How does an antibody grip a surface where opposite charges sit side by side among exposed hydrophobic groups? That is the problem at this largely helical site on a phosphoesterase from the Patescibacteria group.

The target sequence is: MKIAILSDTHDNTPVIVWIIEYLNQQGITTALHAGDVINPGVLFRFRDHYQGHLHFVFGNNDGEQALAERRANEAPNLTCHLQEMRLELEGKKLFMNHYSSISESVAKSGEFDVSIGGHDHEYRVIEYGQSLFINPGNTVTKDKWLPQPADEESGFVVLDLSTMKHERIMPPKELW

The starting antibody Fv is: VH: EVQLQQSGAELVRPGALVKLSCKASGFTLTNYSMHWVKQRPEQGLELIGWIIPRSGKAIYDPKFQDKASITADTSSNTAYLQLSSLTSEDTAVYYCARLSLRDGFYWGQGTTLTVSS VL: DIKMTQSPSSMSASLGESVTITCKASRDLYNDLSWYQQKPWKSPKTLIYYTDQLADGVPSRFSGSGSGQDYSLTISSLESDDTATYYCLQELNRRRTFGSGTKLELK

This is the structural model for those sequences.
């Protein structure tokens, strides 16, 4: 079973549209979002167009949390876990919290097979014994206020739970 | 080319059950949400609900929760609308529609249902 | 429950004129609103999605705008082919409520 792991999408609509199309075409039916969705419209795009199930937690910049939770409760393919996710998939125990400082410490504890964080926008995958810590980075490919675009920190992760191997998926060049 | 072919017109009695079909071609049903919309004569459009064909999960407007059942058969690339306990209020044209990220809805040709005693 | 108020219910205009149709929602839609055209005896056709995104094959004389609770469809330089009923649709929640429609006729 392959799952998608993303975070800190910050309302980058062209990249979000591409991610949903990619996941549908690849047949990836579980996606995990570690927070900082920011605009609830990102969740509505997943609700309306994603063929799989999106699990998400809130980040530090998520406004409209009551709306987001209510809309998730009304959708069969969205689950809001509020601040932290604890989930078991294919016999693997998964933890997710927006703050990588928390999720990385959970990975070090060995209690979970996969621990997912975000917040700092820095892509990294680290093994702590038998536990895997993942920060998928962000999906910000352009920044109106910076002279250079976001670079290799932009993308998401596909994890194969049967092998525990991961792959970094970066947006196509035309979306930078 | 994208096509949605809906089943033919139905004339049924009150209290009956009917199942309408919407066969997709030119795309794979499991890549899109499929919607059903009701249009009564001289009235606007009403969403009945929609389905995620890959999972089989359906969502209904509360008005239709006890009236409609939406299903999809991914092997035949076909979506279905079943309506139960039919009354004259169910006389309408029923559209299926594919929702896409880049183009919004693509609509089928519609199926006319007439409920008459 | 999201109530959609579409206006006007009908209108007449001349070839080459510009018209605007409005939809007001009972709450903020976060731009999750679309516009459809339905000609007599035909299924609806998508014009605009996500407030202002023109669907493929739709002429540029159609445009959408708005935010929050207030949204508009503008048809510039009307053509005879534009005789139709126009609907807005809110896509914010699972109910996806349509507006009541605006029947546009050419003089």
């Amino acid at each position: 079973m392959k799952i998608a792991i993303l975070s800190d999408t910050h309302d980058n609509t062209p990249v979000i549209v591409w991610i949903i199309e990619y996941l549908n075409q690849q047949g990836i039916t579980t996606a995990l979002h570690a927070g900082d969705v920011i605009n609830p419209g990102v969740l509505f795009r997943f609700r309306d167009h994603y063929q799989g199930h999106l699990h998400f937690v809130f980040g530090n910049n998520d406004g409209e949390q009551a709306l987001a939770e209510r809309r998730a409760n009304e959708a069969p393919n969205l689950t809001c876990h509020l601040q932290e996710m604890r989930l078991e998939l294919e016999g693997k125990k998964l933890f997710m919290n927006h703050y990588s400082s928390i999720s990385e410490s959970v990975a070090k504890s060995g209690e979970f097979d996969v621990s997912i964080g975000g917040h700092d926008h820095e892509y990294r995958v680290i093994e702590y014994g038998q536990s895997l810590f993942i920060n998928p980075g962000n999906t910000v490919t352009k920044d109106k206020w910076l002279p250079q675009p976001a670079d290799e920190e932009s993308g998401f992760v596909v994890l194969d739970l049967s092998t525990m191997k991961h792959e970094r998926i970066m947006p196509p060049k035309e979306l930078w | 080319e994208v096509q949605l072919q809906q089943s033919g017109a139905e004339l049924v009695r009150p209290g009956a059950l009917v199942k309408l079909s919407c066969k997709a071609s030119g795309f794979t049903l499991t890549n899109y949400s499929m919607h059903w919309v009701k249009q009564r004569p001289e009235q606007g459009l009403e969403l009945i609900g929609w389905i995620i064909p890959r999972s089989g999960k359906a969502i209904y407007d509360p008005k239709f929760q006890d009236k409609a059942s939406i299903t999809a058969d991914t092997s035949s690339n076909t979506a279905y609308l079943q309506l139960s306990s039919l009354t004259s209020e169910d006389t309408a044209v029923y559209y299926c529609a594919r929702l896409s990220l880049r183009d919004g809805f693509y609509w089928g040709q519609g199926t006319t249902l007439t409920v008459s005693s | 429950d999201i109530k959609m108020t579409q206006s006007p219910s009908s209108m007449s205009a001349s070839l080459g004129e510009s018209v605007t149709i409005t939809c007001k929602a009972s709450r903020d839609l976060y731009n999750d609103l679309s516009w459809y055209q339905q000609k007599p005896w035909k299924s609806p056709k998508t014009l605009i999605y996500y407030t202002d995104q023109l669907a493929d094959g739709v002429p540029s004389r159609f445009s959408g705008s708005g935010s929050g609770q207030d949204y508009s469809l503008t048809i510039s330089s009307l053509e005879s082919d534009d005789t139709a009923t126009y609907y807005c649709l809110q896509e914010l929640n699972r109910r996806r409520t349509f507006g009541s429609g605006t029947k546009l006729e050419l003089k």

All structures and effects on binding here come from computation, not experiment. H: and L: mark the antibody's heavy and light chains, target residues have no prefix, and numbering is sequential along each chain. Each variant is compared with the parent sequence, meaning the best design so far.

L:Arg96 to Tyr replaces a CDR-L3 residue that forms a salt bridge with Asp48 while lying near Arg47. It is worth a look, because it impairs predicted binding. No reliable pose emerges, but the salt bridge probably outweighs any repulsion from Arg47, and the arginine stays.

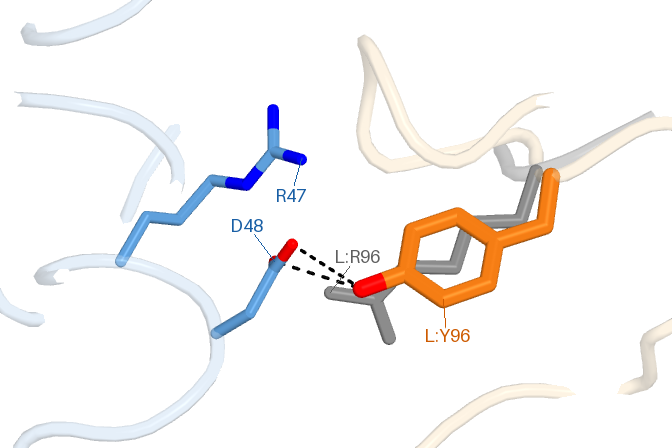
L:Arg96 to Tyr beside Arg47 and Asp48, with the old side chain gray, the new one orange and target residues blue. Here and below, any dashes link polar atoms that lie close in one sampled model; the description keeps to bonds found in a majority of the models.

Here H:Leu101 to Ala is examined, at a CDR-H3 position touching Val17, Ile20, Glu21 and His49. Predicted binding is enhanced, and the variant becomes the parent sequence. Alanine retains only Val17 and His49, while elsewhere the H:Asn31 backbone gains a hydrogen bond to Asn24. Leucine may have been too bulky for the loops to settle well.

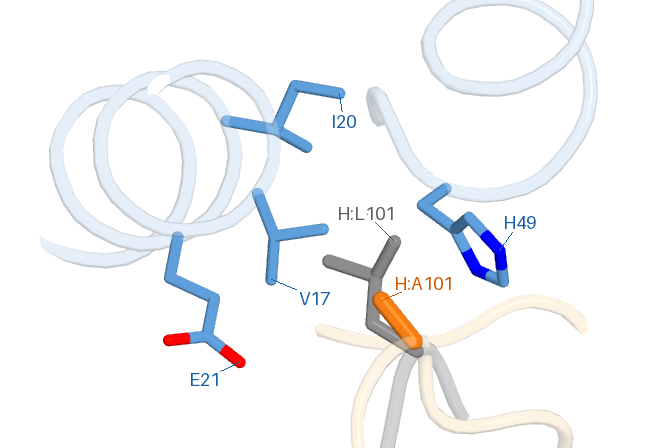
H:Leu101 to Ala with Val17, Ile20, Glu21 and His49.

The next variant combines H:Leu29 to Ser, H:Lys57 to Met, H:Ser100 to Trp and L:Arg27 to Leu. The lysine rests on Pro76 and hydrogen-bonds to its backbone, H:Leu29 and H:Ser100 graze Gln51 and His49 respectively, and L:Arg27 lies near Arg71. Once these replacements are in, affinity is expected to be far lower. Without a dependable pose the cause is unclear, though tryptophan could crowd CDR-H3.

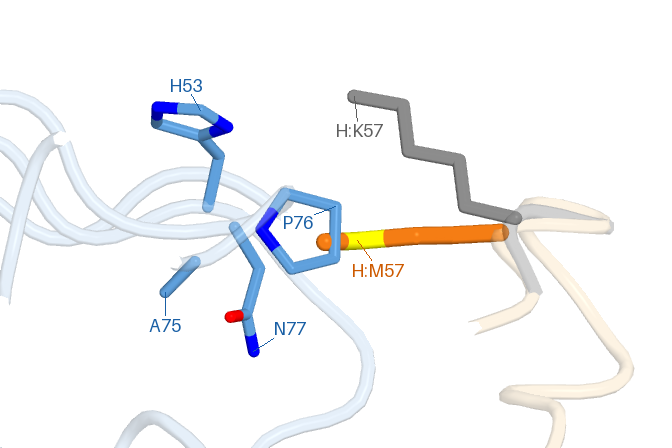
H:Lys57 to Met, laid onto the parent's pose near Ala75, Pro76 and Asn77.

H:Asn31 to Leu and H:Ser33 to Asn alter CDR-H1, where the H:Asn31 backbone bonds to Asn24 and the serine to the Asp48 backbone. The pair deserves a look, because it improves predicted binding, and both are carried forward. Leucine keeps its backbone bond and adds packing against Asn24, while asparagine bonds to Gln51 and the backbones of Arg47 and Asp48. The H:Ala101 backbone also gains a bond to His49. Either replacement could be responsible.

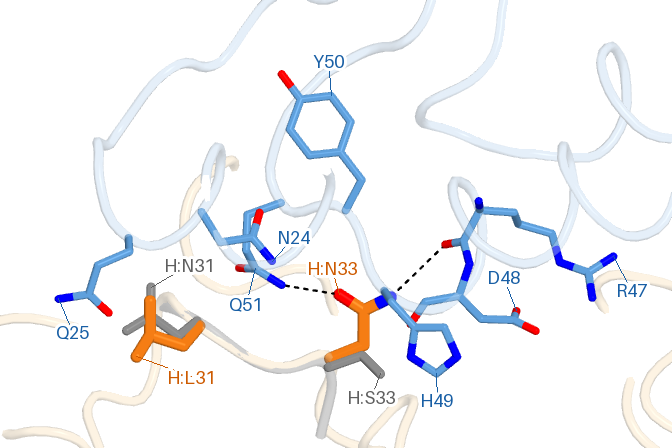
H:Asn31 to Leu and H:Ser33 to Asn with Asn24, Arg47, Asp48 and Gln51.

Here H:Pro53 to Thr, H:Arg54 to Tyr, L:Glu91 to Gly and L:Leu92 to Gln are examined together. The proline hardly reaches Gln51, and the arginine contacts Asn24, Thr29 and Gln51. Both light-chain residues bond to Arg47 through their backbones, with the glutamate near Asp48 and the leucine against Phe44. Modelled binding is enhanced, and all four join the parent sequence.

Threonine hydrogen-bonds to Gln51 through both backbone and side chain, and tyrosine keeps Thr29 and Gln51 but loses Asn24. Glycine removes a negative charge beside Asp48, while glutamine holds Phe44 and adds a bond to Arg71. New hydrogen bonds and reduced repulsion plausibly help, though their shares cannot be separated.

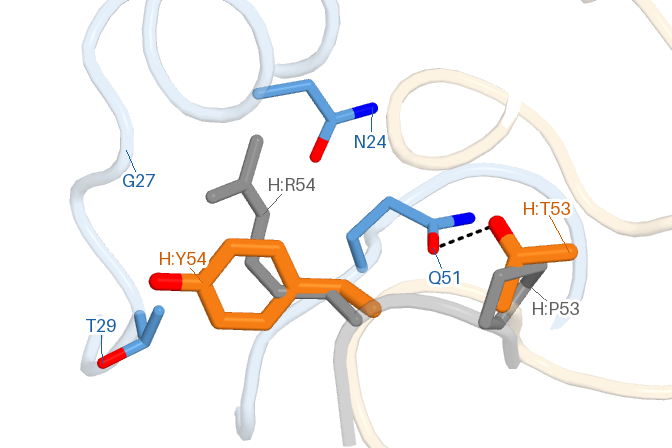
H:Arg54 to Tyr and H:Pro53 to Thr with Asn24, Thr29 and Gln51.

Next come H:Leu31 to His, H:Tyr32 to Lys, H:Tyr54 to Ile and L:Arg94 to Met. In the parent sequence, H:Leu31 meets Asn24 and Gln25, H:Tyr32 skims Gln51, H:Tyr54 covers Thr29 and Gln51, and L:Arg94 lies against Glu74. With these in place, predicted affinity is lower. Lysine gains a salt bridge to Glu21, but isoleucine misses Thr29, methionine shifts to Arg47 and Ala75, and H:Lys57 loses its bond to Pro76. The losses may outweigh the new charge pair.

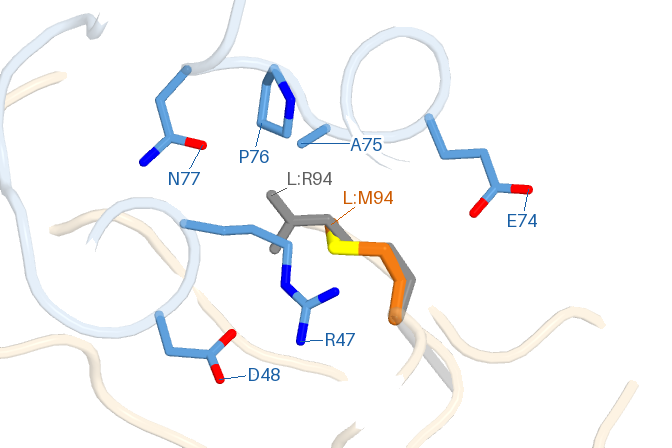
L:Arg94 to Met with Arg47, Glu74 and Ala75.

Another variant brings together H:Leu31 to Glu, H:Ala101 to Asp, L:Tyr30 to Leu and L:Asp32 to Tyr. The leucine touches Asn24 and Gln25, the alanine Val17 and His49, and the tyrosine Pro40, Phe44 and Leu67, while the aspartate sits near Asp48. The set is instructive, because it severely impairs predicted binding. No trustworthy pose results. An acid against Val17 and a lost aromatic ring over the hydrophobic patch are both reasonable suspects.

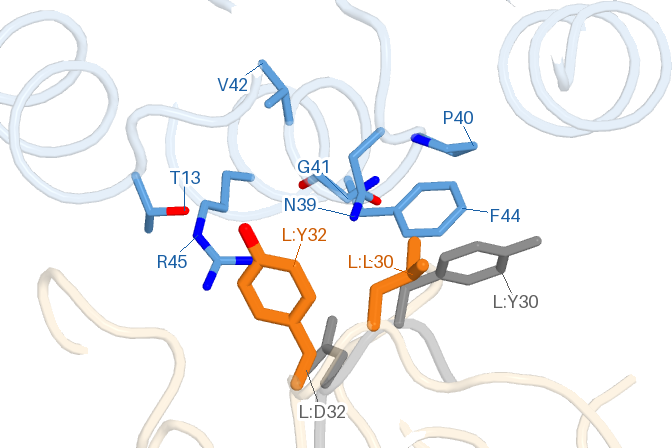
L:Tyr30 to Leu and L:Asp32 to Tyr, laid onto the parent's pose near Pro40, Phe44 and Arg45.

Here H:Ile52 to Phe and L:Asn93 to Ser are examined, the isoleucine lying against Gln51 and Asn77 and the asparagine against Arg71. Predicted binding is diminished. Phenylalanine trades Gln51 for Pro76, serine scarcely reaches Arg71, and H:Lys57 and H:Ala101 lose hydrogen bonds. The ring may displace its neighbors, or serine may simply be too short.

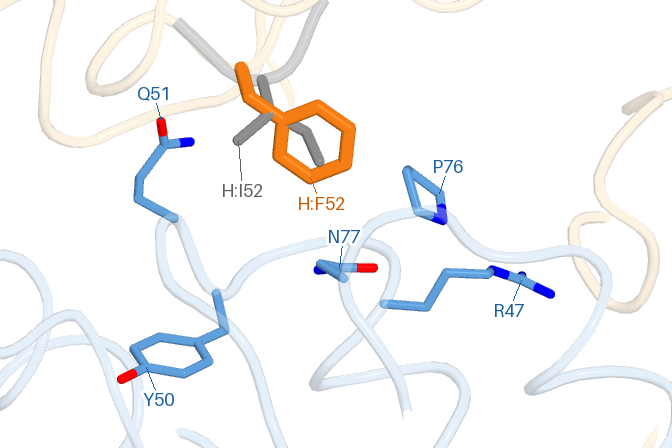
H:Ile52 to Phe with Gln51, Pro76 and Asn77.

H:Leu31 to His and H:Asn33 to Asp change the residue against Asn24 and Gln25 and the one bonded to Gln51 and the Asp48 backbone. Once both are in, affinity is expected to be much lower. The pose is uncertain, but aspartate would bring negative charge toward Asp48 and cannot normally donate a hydrogen bond to a backbone carbonyl. Histidine may contribute too.

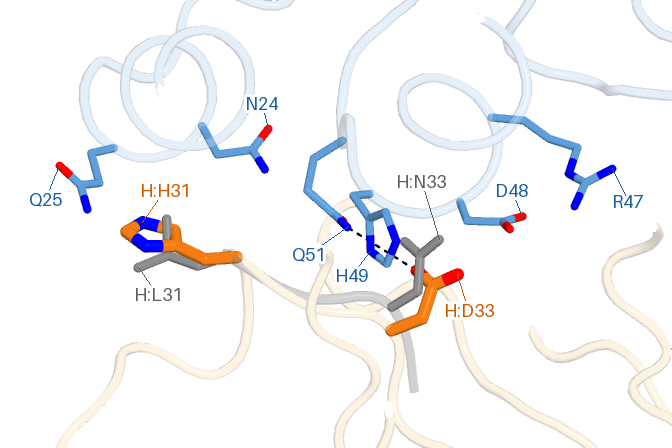
H:Leu31 to His and H:Asn33 to Asp with Asn24, Gln25, Asp48 and Gln51.

H:Ile59 to Asn and H:Arg102 to Gly replace an isoleucine on Pro76 and an arginine that lies across Val17 and forms a salt bridge with Glu21. This pair merits attention, because it greatly weakens modelled binding. Asparagine still meets Pro76, whereas glycine gives up the salt bridge and nearly all contact, making position H:102 the likelier cause.

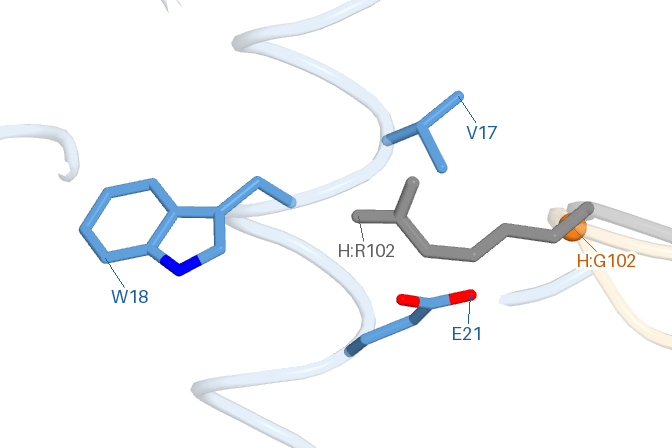
H:Arg102 to Gly with Val17, Trp18 and Glu21.

Here H:Arg102 to Pro is examined alone, at the same contact with Val17 and Glu21. Predicted binding is sharply diminished. Proline touches both residues but makes no salt bridge, H:Asp103 now sits near Glu21, and several other heavy-chain contacts disappear. Together with the glycine variant, this suggests that the positive charge matters, although both replacements could also disturb the loop's shape.

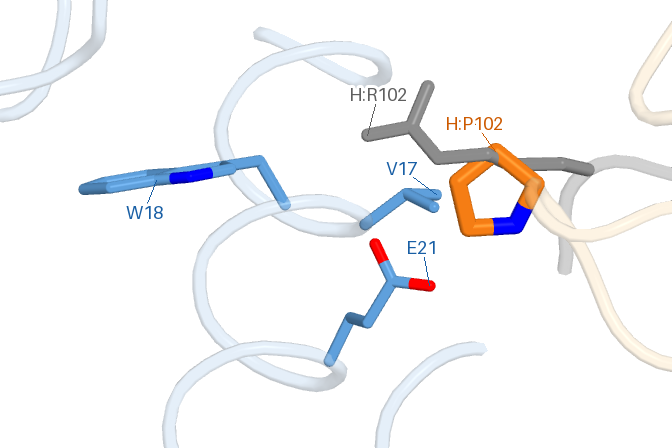
H:Arg102 to Pro with Val17, Trp18 and Glu21.

Now take H:Leu31 to Trp, H:Tyr32 to Phe, H:Thr53 to Pro and H:Leu99 to Asp. Beforehand, H:Leu31 touches Asn24 and Gln25, the tyrosine brushes Gln51, the threonine bonds to it, and H:Leu99 rests on Asp48 and His49. With all four in, computed affinity is far lower. Tryptophan reaches Asn24 and Gln51, and phenylalanine remains peripheral. The likelier costs are proline's loss of the Gln51 hydrogen bonds and an acid where leucine had touched Asp48.

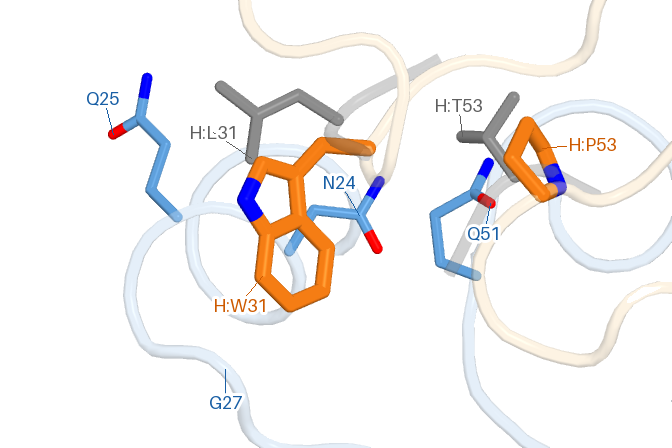
H:Leu31 to Trp and H:Thr53 to Pro with Asn24, Gln25 and Gln51.

H:Asn33 to Ser and L:Arg94 to His revisit the asparagine bonded to Gln51 and the Asp48 backbone, and the arginine against Glu74. They are worth a look, because they improve predicted binding, and both are kept. Serine retains only the Asp48 bond, histidine stays on Glu74, and H:Ile52 gains contact with Pro76. These contacts do not clearly explain the gain, but the result cautions against crediting H:Asn33 for the earlier improvement.

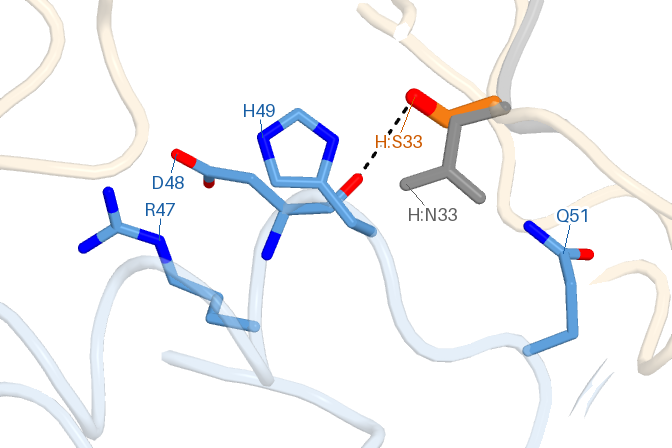
H:Asn33 to Ser with Arg47, Asp48 and Gln51.

Here L:His94 to Gln is examined, again against Glu74. Predicted binding is essentially unaffected, so histidine stays. Glutamine adds a hydrogen bond to the Glu74 backbone while H:Ile52 loses Pro76, and the two changes may cancel.

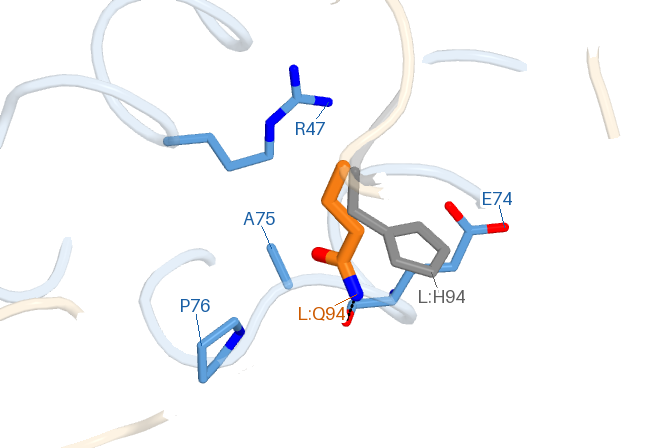
L:His94 to Gln with Glu74, Ala75 and Pro76.

The best design overall thus differs from the start by H:Leu31, H:Thr53, H:Tyr54, H:Ala101, L:Gly91, L:Gln92 and L:His94. It has a confidently modelled interface and is predicted to bind far better than the starting antibody.

Its sequence is: VH: EVQLQQSGAELVRPGALVKLSCKASGFTLTLYSMHWVKQRPEQGLELIGWIITYSGKAIYDPKFQDKASITADTSSNTAYLQLSSLTSEDTAVYYCARLSARDGFYWGQGTTLTVSS VL: DIKMTQSPSSMSASLGESVTITCKASRDLYNDLSWYQQKPWKSPKTLIYYTDQLADGVPSRFSGSGSGQDYSLTISSLESDDTATYYCLQGQNHRRTFGSGTKLELK

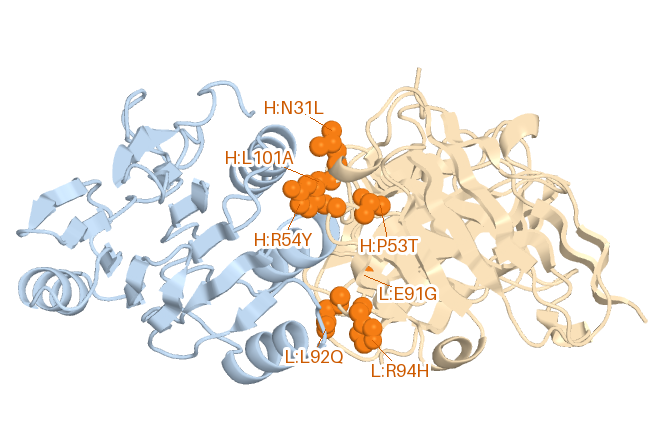
The whole final complex, with the target pale blue, the antibody pale orange and side chains that differ from the start as orange spheres.

For this target, the predictions most directly favor two salt bridges, H:Arg102 with Glu21 and L:Arg96 with Asp48, and a small side chain at H:101 against Val17 and His49. Combined replacements give weaker support for a neutral hydrogen-bond donor at H:33, threonine and tyrosine at H:53 and H:54 around Gln51, an uncharged L:91, and glutamine at L:92 reaching Arg71. They also favor keeping H:Ile52, H:Leu99 and the L:Tyr30 ring over Pro40, Phe44 and Leu67. Histidine and glutamine serve about equally at L:94.

The predictions argue against giving up either salt bridge and, less certainly, against acids at H:33, H:99 or H:101, which face the region around Asp48 and His49.